An arginine on one helix of the target offers a binder two kinds of chemistry: a long, greasy stem and a charged tip. Leucines and polar side chains share its helix, and an exposed tyrosine and glutamate sit nearby. The target is a 4-oxalocrotonate tautomerase domain-containing protein from the Patescibacteria group. All structures and outcomes here are computed, so effects on binding are plausible estimates rather than measurements.

Target sequence: MPIIKVWCLPANQTEEMLNKVHQSIVSAVVGIYELGLKDENDMTCLFVPDLMSYGLGEEIIIEISGLFEKPERTQGVRQRLALNVGLGIKRLYPKAKVECFVASFNPENGFWTSADQPTKNPDCEVHGSIEHMQSADGKCPNCGNH

Starting minibinder: NRRRGKLTPREREREREELRMLAELEGLIIRIDRVYRALVAAEEAGDPAAAAYERRYDELDRRFLDLVEIYFRRFVPGYQ

This is the structural model for those sequences.
Amino acid sequence: MPIIKVWCLPANQTEEMLNKVHQSIVSAVVGIYELGLKDENDMTCLFVPDLMSYGLGEEIIIEISGLFEKPERTQGVRQRLALNVGLGIKRLYPKAKVECFVASFNPENGFWTSADQPTKNPDCEVHGSIEHMQSADGKCPNCGNH
Amino acid sequence: NRRRGKLTPREREREREELRMLAELEGLIIRIDRVYRALVAAEEAGDPAAAAYERRYDELDRRFLDLVEIYFRRFVPGYQ
């Protein structure tokens, strides 16, 4: 699942404008058919603040990472992805310099999980593991201890 | 910003050339996508036209990468 980070948007962007930026990115990524990404649920978009206020909408930087290497994801596909995303942002910020970079991803160097982890209850002597669940009343649902 | 508000005629012409090349690159993206979708459909259908679509895709992809290289050399500071 690719991660798209957008740096250095102008300050004080409205929720409406951020939604337009988000939809521009989704459309650009989905438009590269070789990726096999179908909608916004196949990607993560982050709008990252820069504490130094670099660029302030004059220079917008887009980083695309977490794109798995696959035989169909050639240099041409990655270049088209970068251009398609960058041009989408350029249309929304026509006076900004826009840079967009794609980094390949090797999953052998990574970790991922989606399953909920059991919450360890420090007072549960029965379970003492992350598989120990806590309920809203402070009791472990598996052993009934506090 | 002083650079944004005052372009010489040469700088303006360079900007127009950059925009023309970006439009050509975008046009190639659209054409490549169209051909690739046809290739996938032909492969799924067992259509022998798939071979012709693949050759067209490779040709367009080559043209795209060649144009990207020219664009980077001309307009991206510090490229090689």

In the starting model, two binder helices lie across the target's Tyr33, Glu34, Arg80 and Leu83. Each step mutates the parent sequence, the best binder so far.

## Step 1: Both helices

Problem: What do R37L in the first helix and F64S and L65Q in the second do?

Solution: The variant scores below the parent sequence. The binder's Phe64 covers target Gln79, Arg80 and Leu83, whereas serine only grazes the first two. Binder Gln65 loses target Gln75, though Leu37 keeps target Tyr33. Lost nonpolar cover probably outweighs new contacts elsewhere.

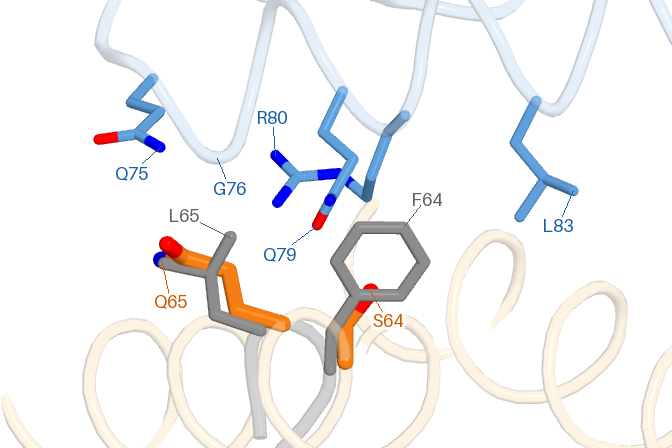
L65Q and F64S near target Gln75, Gly76, Gln79, Arg80 and Leu83, with old side chains gray, new ones orange and target residues blue. Dashes in these pictures mark polar contacts in a single prediction; only those that persist from model to model count as bonds in the text.

## Step 2: An isomer and two rings

Problem: How do I29L, Y57F and F72R fare?

Solution: They score far below the parent sequence, with no reliable pose. Phenylalanine lacks the hydroxyl through which binder Tyr57 hydrogen-bonds to target Glu34 and Arg80, one plausible cause.

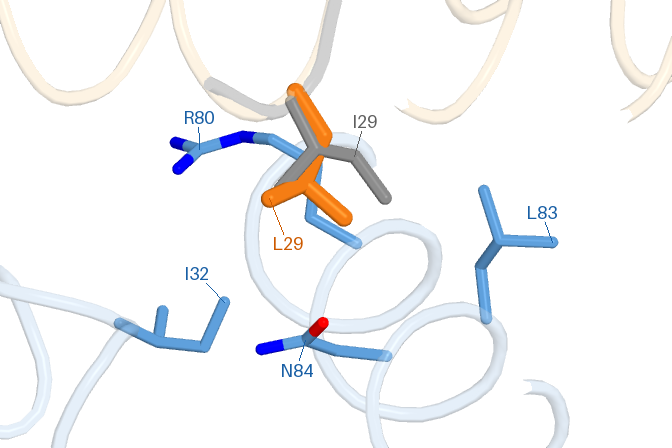
I29L beside target Ile32, Arg80, Leu83 and Asn84.

## Step 3: Aromatics and an acid

Problem: What follows from I29Y, I32W and F64D?

Solution: The design scores far below its parent, and its placement is uncertain. All three original side chains rest against target Arg80. Bigger rings may crowd it, while aspartate gives up nonpolar surface.

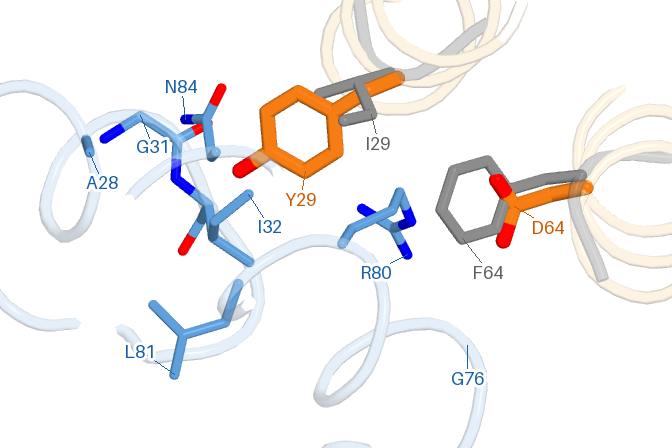
I29Y and F64D laid onto the parent's pose, near target Ile32, Gly76, Arg80 and Asn84.

## Step 4: Positions 37, 61 and 72

Problem: Do R37M, D61I and F72H help?

Solution: Together they score far below the parent sequence, without a dependable pose. Binder Arg37 leans on target Tyr33, while binder Asp61 and Phe72 only skim the target. These contacts leave the drop unexplained.

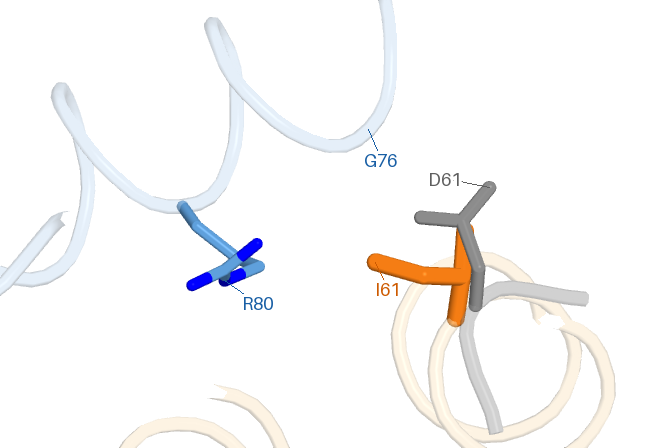
D61I beside target Gly76 and Arg80.

## Step 5: The second helix

Problem: What about Y57R, L65T and V68H?

Solution: This combination scores far below the parent and cannot be docked with confidence. Replacing binder Tyr57, a partner of target Glu34, and Leu65, which covers target Gln75 and Gly76, may loosen both ends of the contact surface.

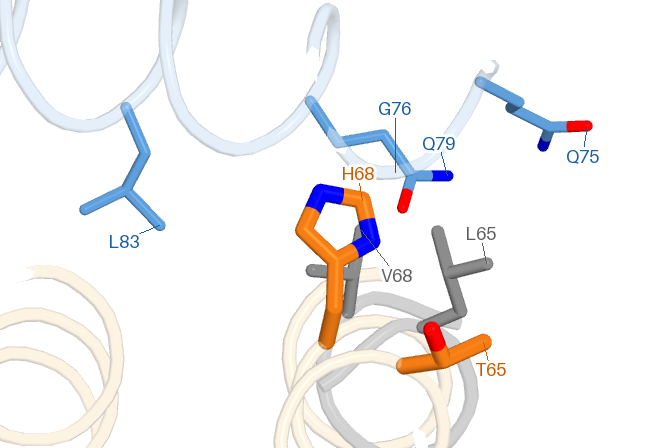
L65T and V68H near target Gln75, Gly76, Gln79 and Leu83.

## Step 6: Positions 36, 37 and 64

Problem: How does the binder take Y36R, R37L and F64N?

Solution: It scores far below the parent sequence, with no trustworthy pose. Binder Tyr36 ordinarily lies against target Tyr33 and Glu34. Losing this ring along with binder Phe64 probably removes too much packing.

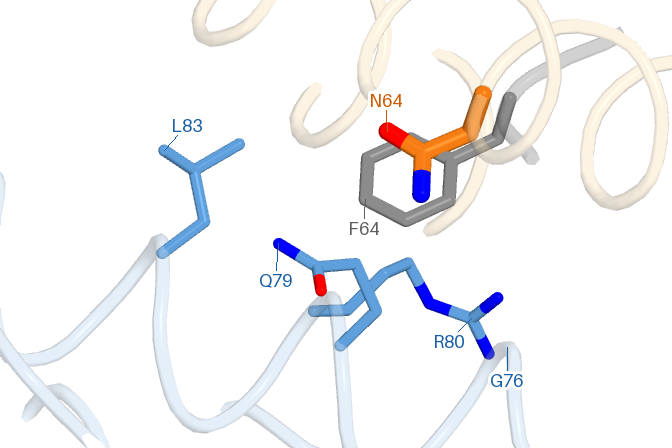
F64N near target Gly76, Gln79, Arg80 and Leu83.

## Step 7: Smaller side chains

Problem: What happens with I29S, I32V and V68A?

Solution: The variant scores far above the parent sequence and replaces it. Binder Ser29 gives up target Leu83, keeps Arg80 and hydrogen-bonds to Asn84. Binder Val32 still meets target Arg80, and Ala68 still brushes target Gln79.

Binder Asp33 and Arg37 gain hydrogen bonds to the target backbone at Tyr33 and Val30, respectively, while binder Tyr57 loses its bond to target Arg80. Less bulk may let the helix settle, but no single mutation can be credited.

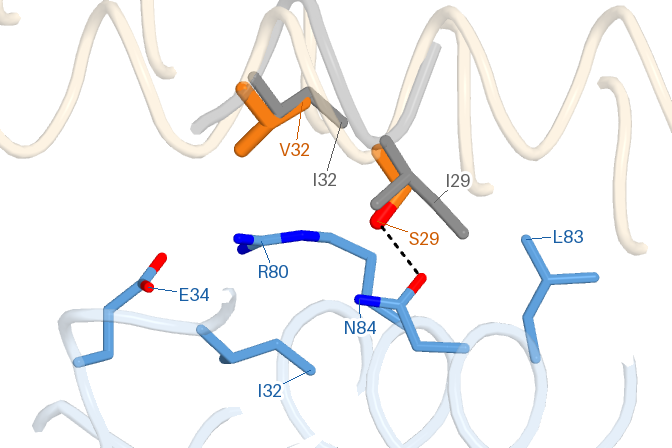
I29S and I32V near target Glu34, Arg80, Leu83 and Asn84.

## Step 8: Larger side chains

Problem: What comes of S29E, V40L and F64W?

Solution: They score far below the new parent, leaving the pose unresolved. Glutamate may be too long for binder Ser29's place beside target Asn84, and tryptophan too broad for binder Phe64's.

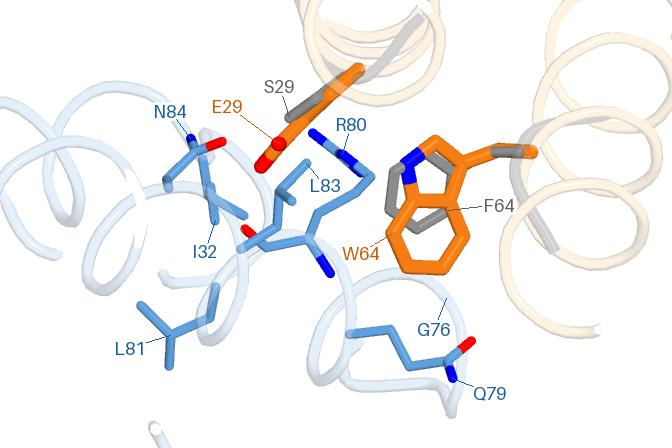
F64W and S29E laid onto the parent's pose, near target Gln79, Arg80, Leu83 and Asn84.

## Step 9: The first helix

Problem: How do L22Y, E26M and R37Q compare?

Solution: No convincing pose emerges, and the trio scores far below the parent. Binder Leu22 and Glu26 both touch target Leu87, and Arg37 bonds to the target backbone. Disturbing both areas may be too much.

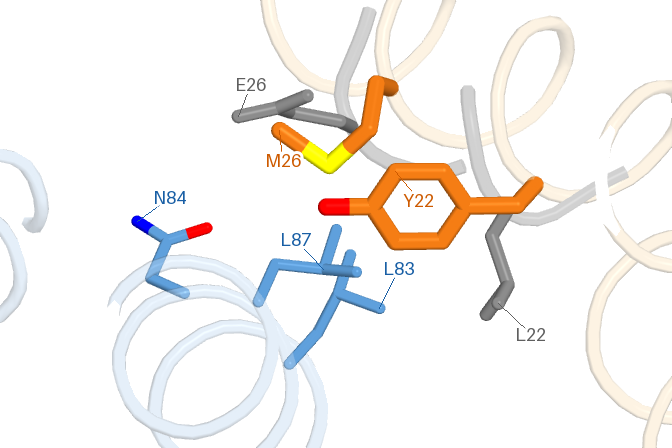
L22Y and E26M laid onto the parent's pose, near target Leu83, Asn84 and Leu87.

## Step 10: Positions 32, 43 and 72

Problem: What is the effect of V32I, E43Q and F72K?

Solution: The design scores above the parent sequence and is carried forward. Binder Ile32 returns to lie against target Arg80, suggesting that valine was not essential earlier. Binder Lys72 hydrogen-bonds to target Gln79, which phenylalanine only grazed. Binder Gln43 makes no lasting contact.

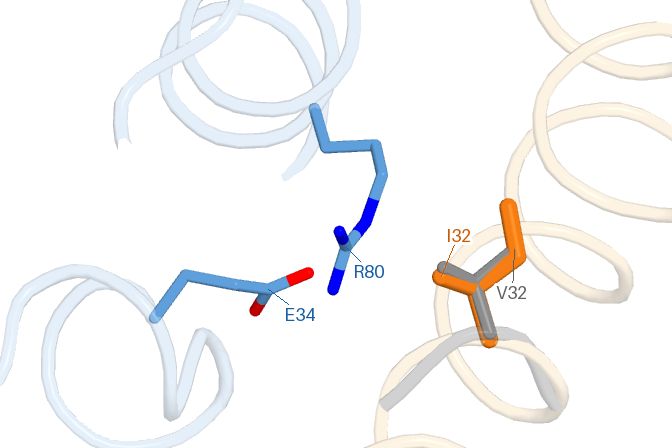
V32I beside target Glu34 and Arg80.

## Step 11: Rings in the second helix

Problem: Where do R37Q, F64H and A68W leave the design?

Solution: It scores far below the parent. Binder His64 retains only target Arg80, and Gln37 loses the bond to target Val30. Binder Trp68 reaches target Gln79 and Leu83, apparently without compensating, and Lys72's hydrogen bond disappears.

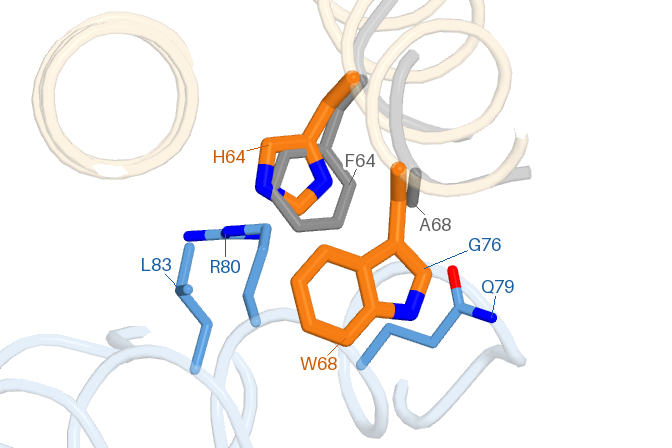
F64H and A68W near target Gly76, Gln79, Arg80 and Leu83.

## Step 12: The loop and position 29

Problem: What do R3H and R4H, in the N-terminal loop, do alongside S29T?

Solution: They score below the parent sequence. Binder Thr29 touches target Arg80 but lacks serine's bond to Asn84, perhaps because of its extra methyl. The binder also loses the bonds from Arg4 and Arg37 to the target backbone at Lys95 and Val30, though its Tyr57 regains target Arg80.

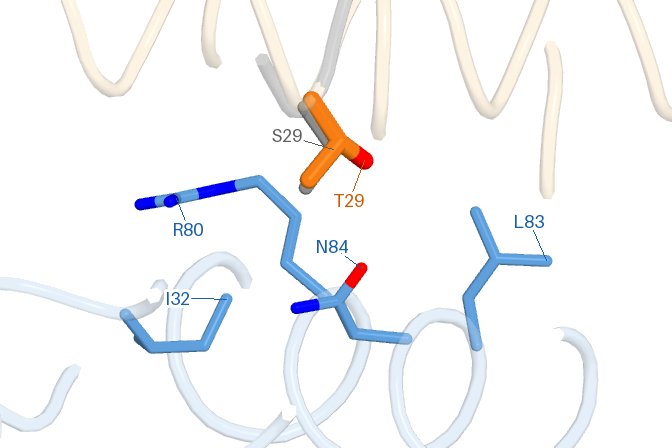
S29T near target Ile32, Arg80, Leu83 and Asn84.

## Step 13: Positions 6, 70 and 72

Problem: Do K6R, I70T and K72L matter?

Solution: The variant scores about level with the parent, which stays. Binder positions 6 and 70 make no steady contact, and Leu72 cannot hydrogen-bond to target Gln79. That bond therefore seems dispensable.

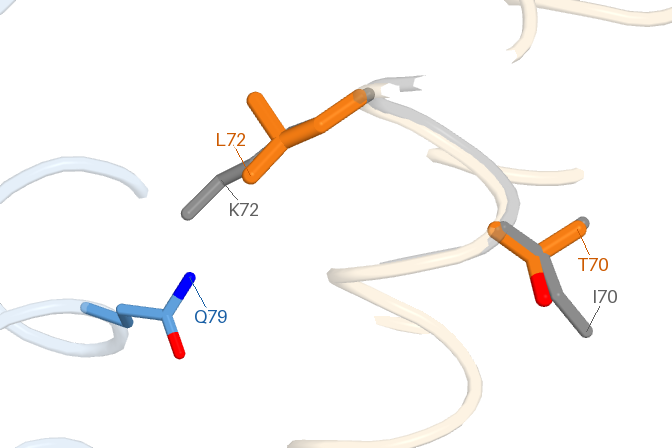
K72L and I70T with target Gln79.

## Step 14: Loop and helices

Problem: How do R4W, Y36L and A68G perform?

Solution: This set scores below the parent sequence. Binder Leu36 still meets target Tyr33 and Glu34, but Trp4 and Gly68 lose touch with the target. Binder Tyr57's packing and Lys72's bond also go. Glycine may additionally weaken the helix.

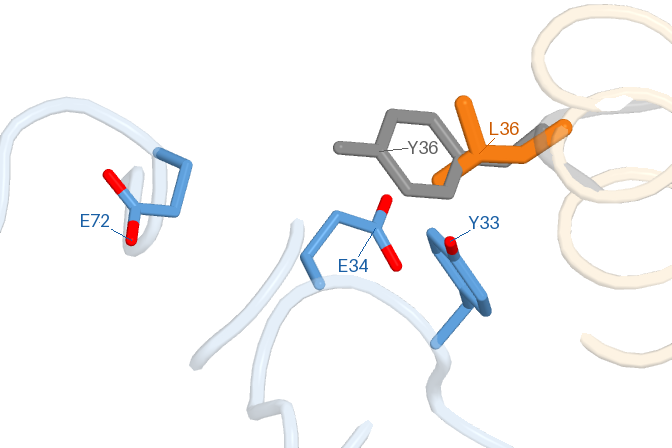
Y36L near target Tyr33, Glu34 and Glu72.

## Step 15: Conservative swaps

Problem: What results from L25V, Y57F and L65I?

Solution: The result scores far below the parent. Binder Phe57 cannot hydrogen-bond to target Glu34 and hardly reaches it. Binder Ile65 loses target Gln75, while Val25 keeps target Leu83. The missing hydroxyl, also absent in step 2, is a likely contributor.

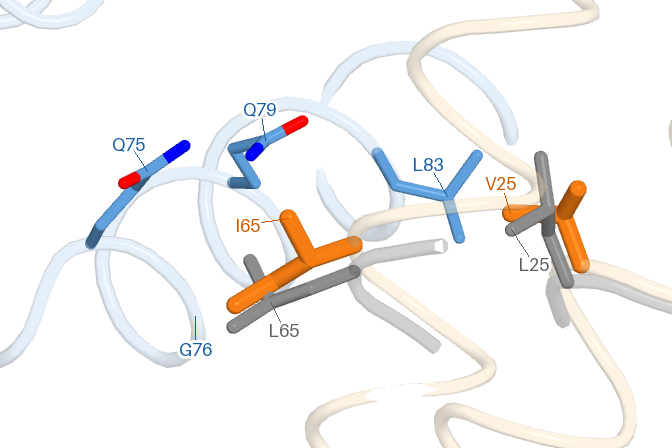
L65I and L25V near target Gln75, Gly76, Gln79 and Leu83.

## Step 16: Basic side chains

Problem: How do Y36H, R37K and F64R turn out?

Solution: They score far below the parent sequence, with no credible pose. Binder Arg64 would put positive charge beside target Arg80, and the other mutations may disturb packing around target Tyr33.

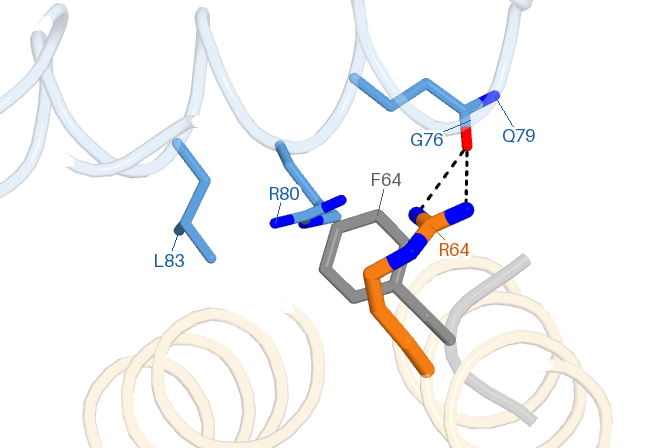
F64R near target Gly76, Gln79, Arg80 and Leu83.

## What the target wants

The best design comes from step 10. It carries I29S, E43Q, V68A and F72K, scores far above the start and has a confidently predicted interface.

Final sequence: NRRRGKLTPREREREREELRMLAELEGLSIRIDRVYRALVAAQEAGDPAAAAYERRYDELDRRFLDLAEIYKRRFVPGYQ

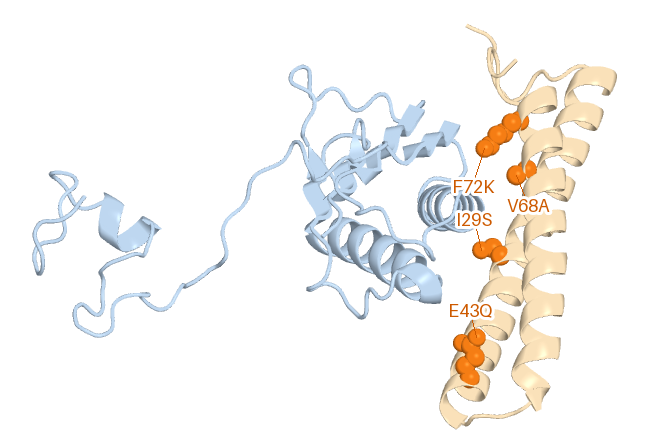
The final complex, with the target pale blue, the binder pale orange and side chains that differ from the start as orange spheres.

The predictions favor nonpolar cover along the target's Gln75 to Leu83 stretch, supplied by binder Leu25, Ile32, Phe64 and Leu65. They favor small, polar Ser29 facing target Asn84, and Tyr57's hydroxyl facing target Glu34. Binder Tyr36, Arg37 and Val40 surround target Tyr33, with Asp33 and Arg37 bonding to the target backbone. At the edges, binder Glu26 pairs with target Arg91, and binder Arg4 reaches the backbone of target Lys95.

Binder position 72 appears tolerant, and alanine suits position 68. Since mutations always come in groups, the cautions are inferences: avoid bulk at binder position 29, and avoid replacing Phe64, Tyr57 or Arg37, as every variant that does so scores below its parent.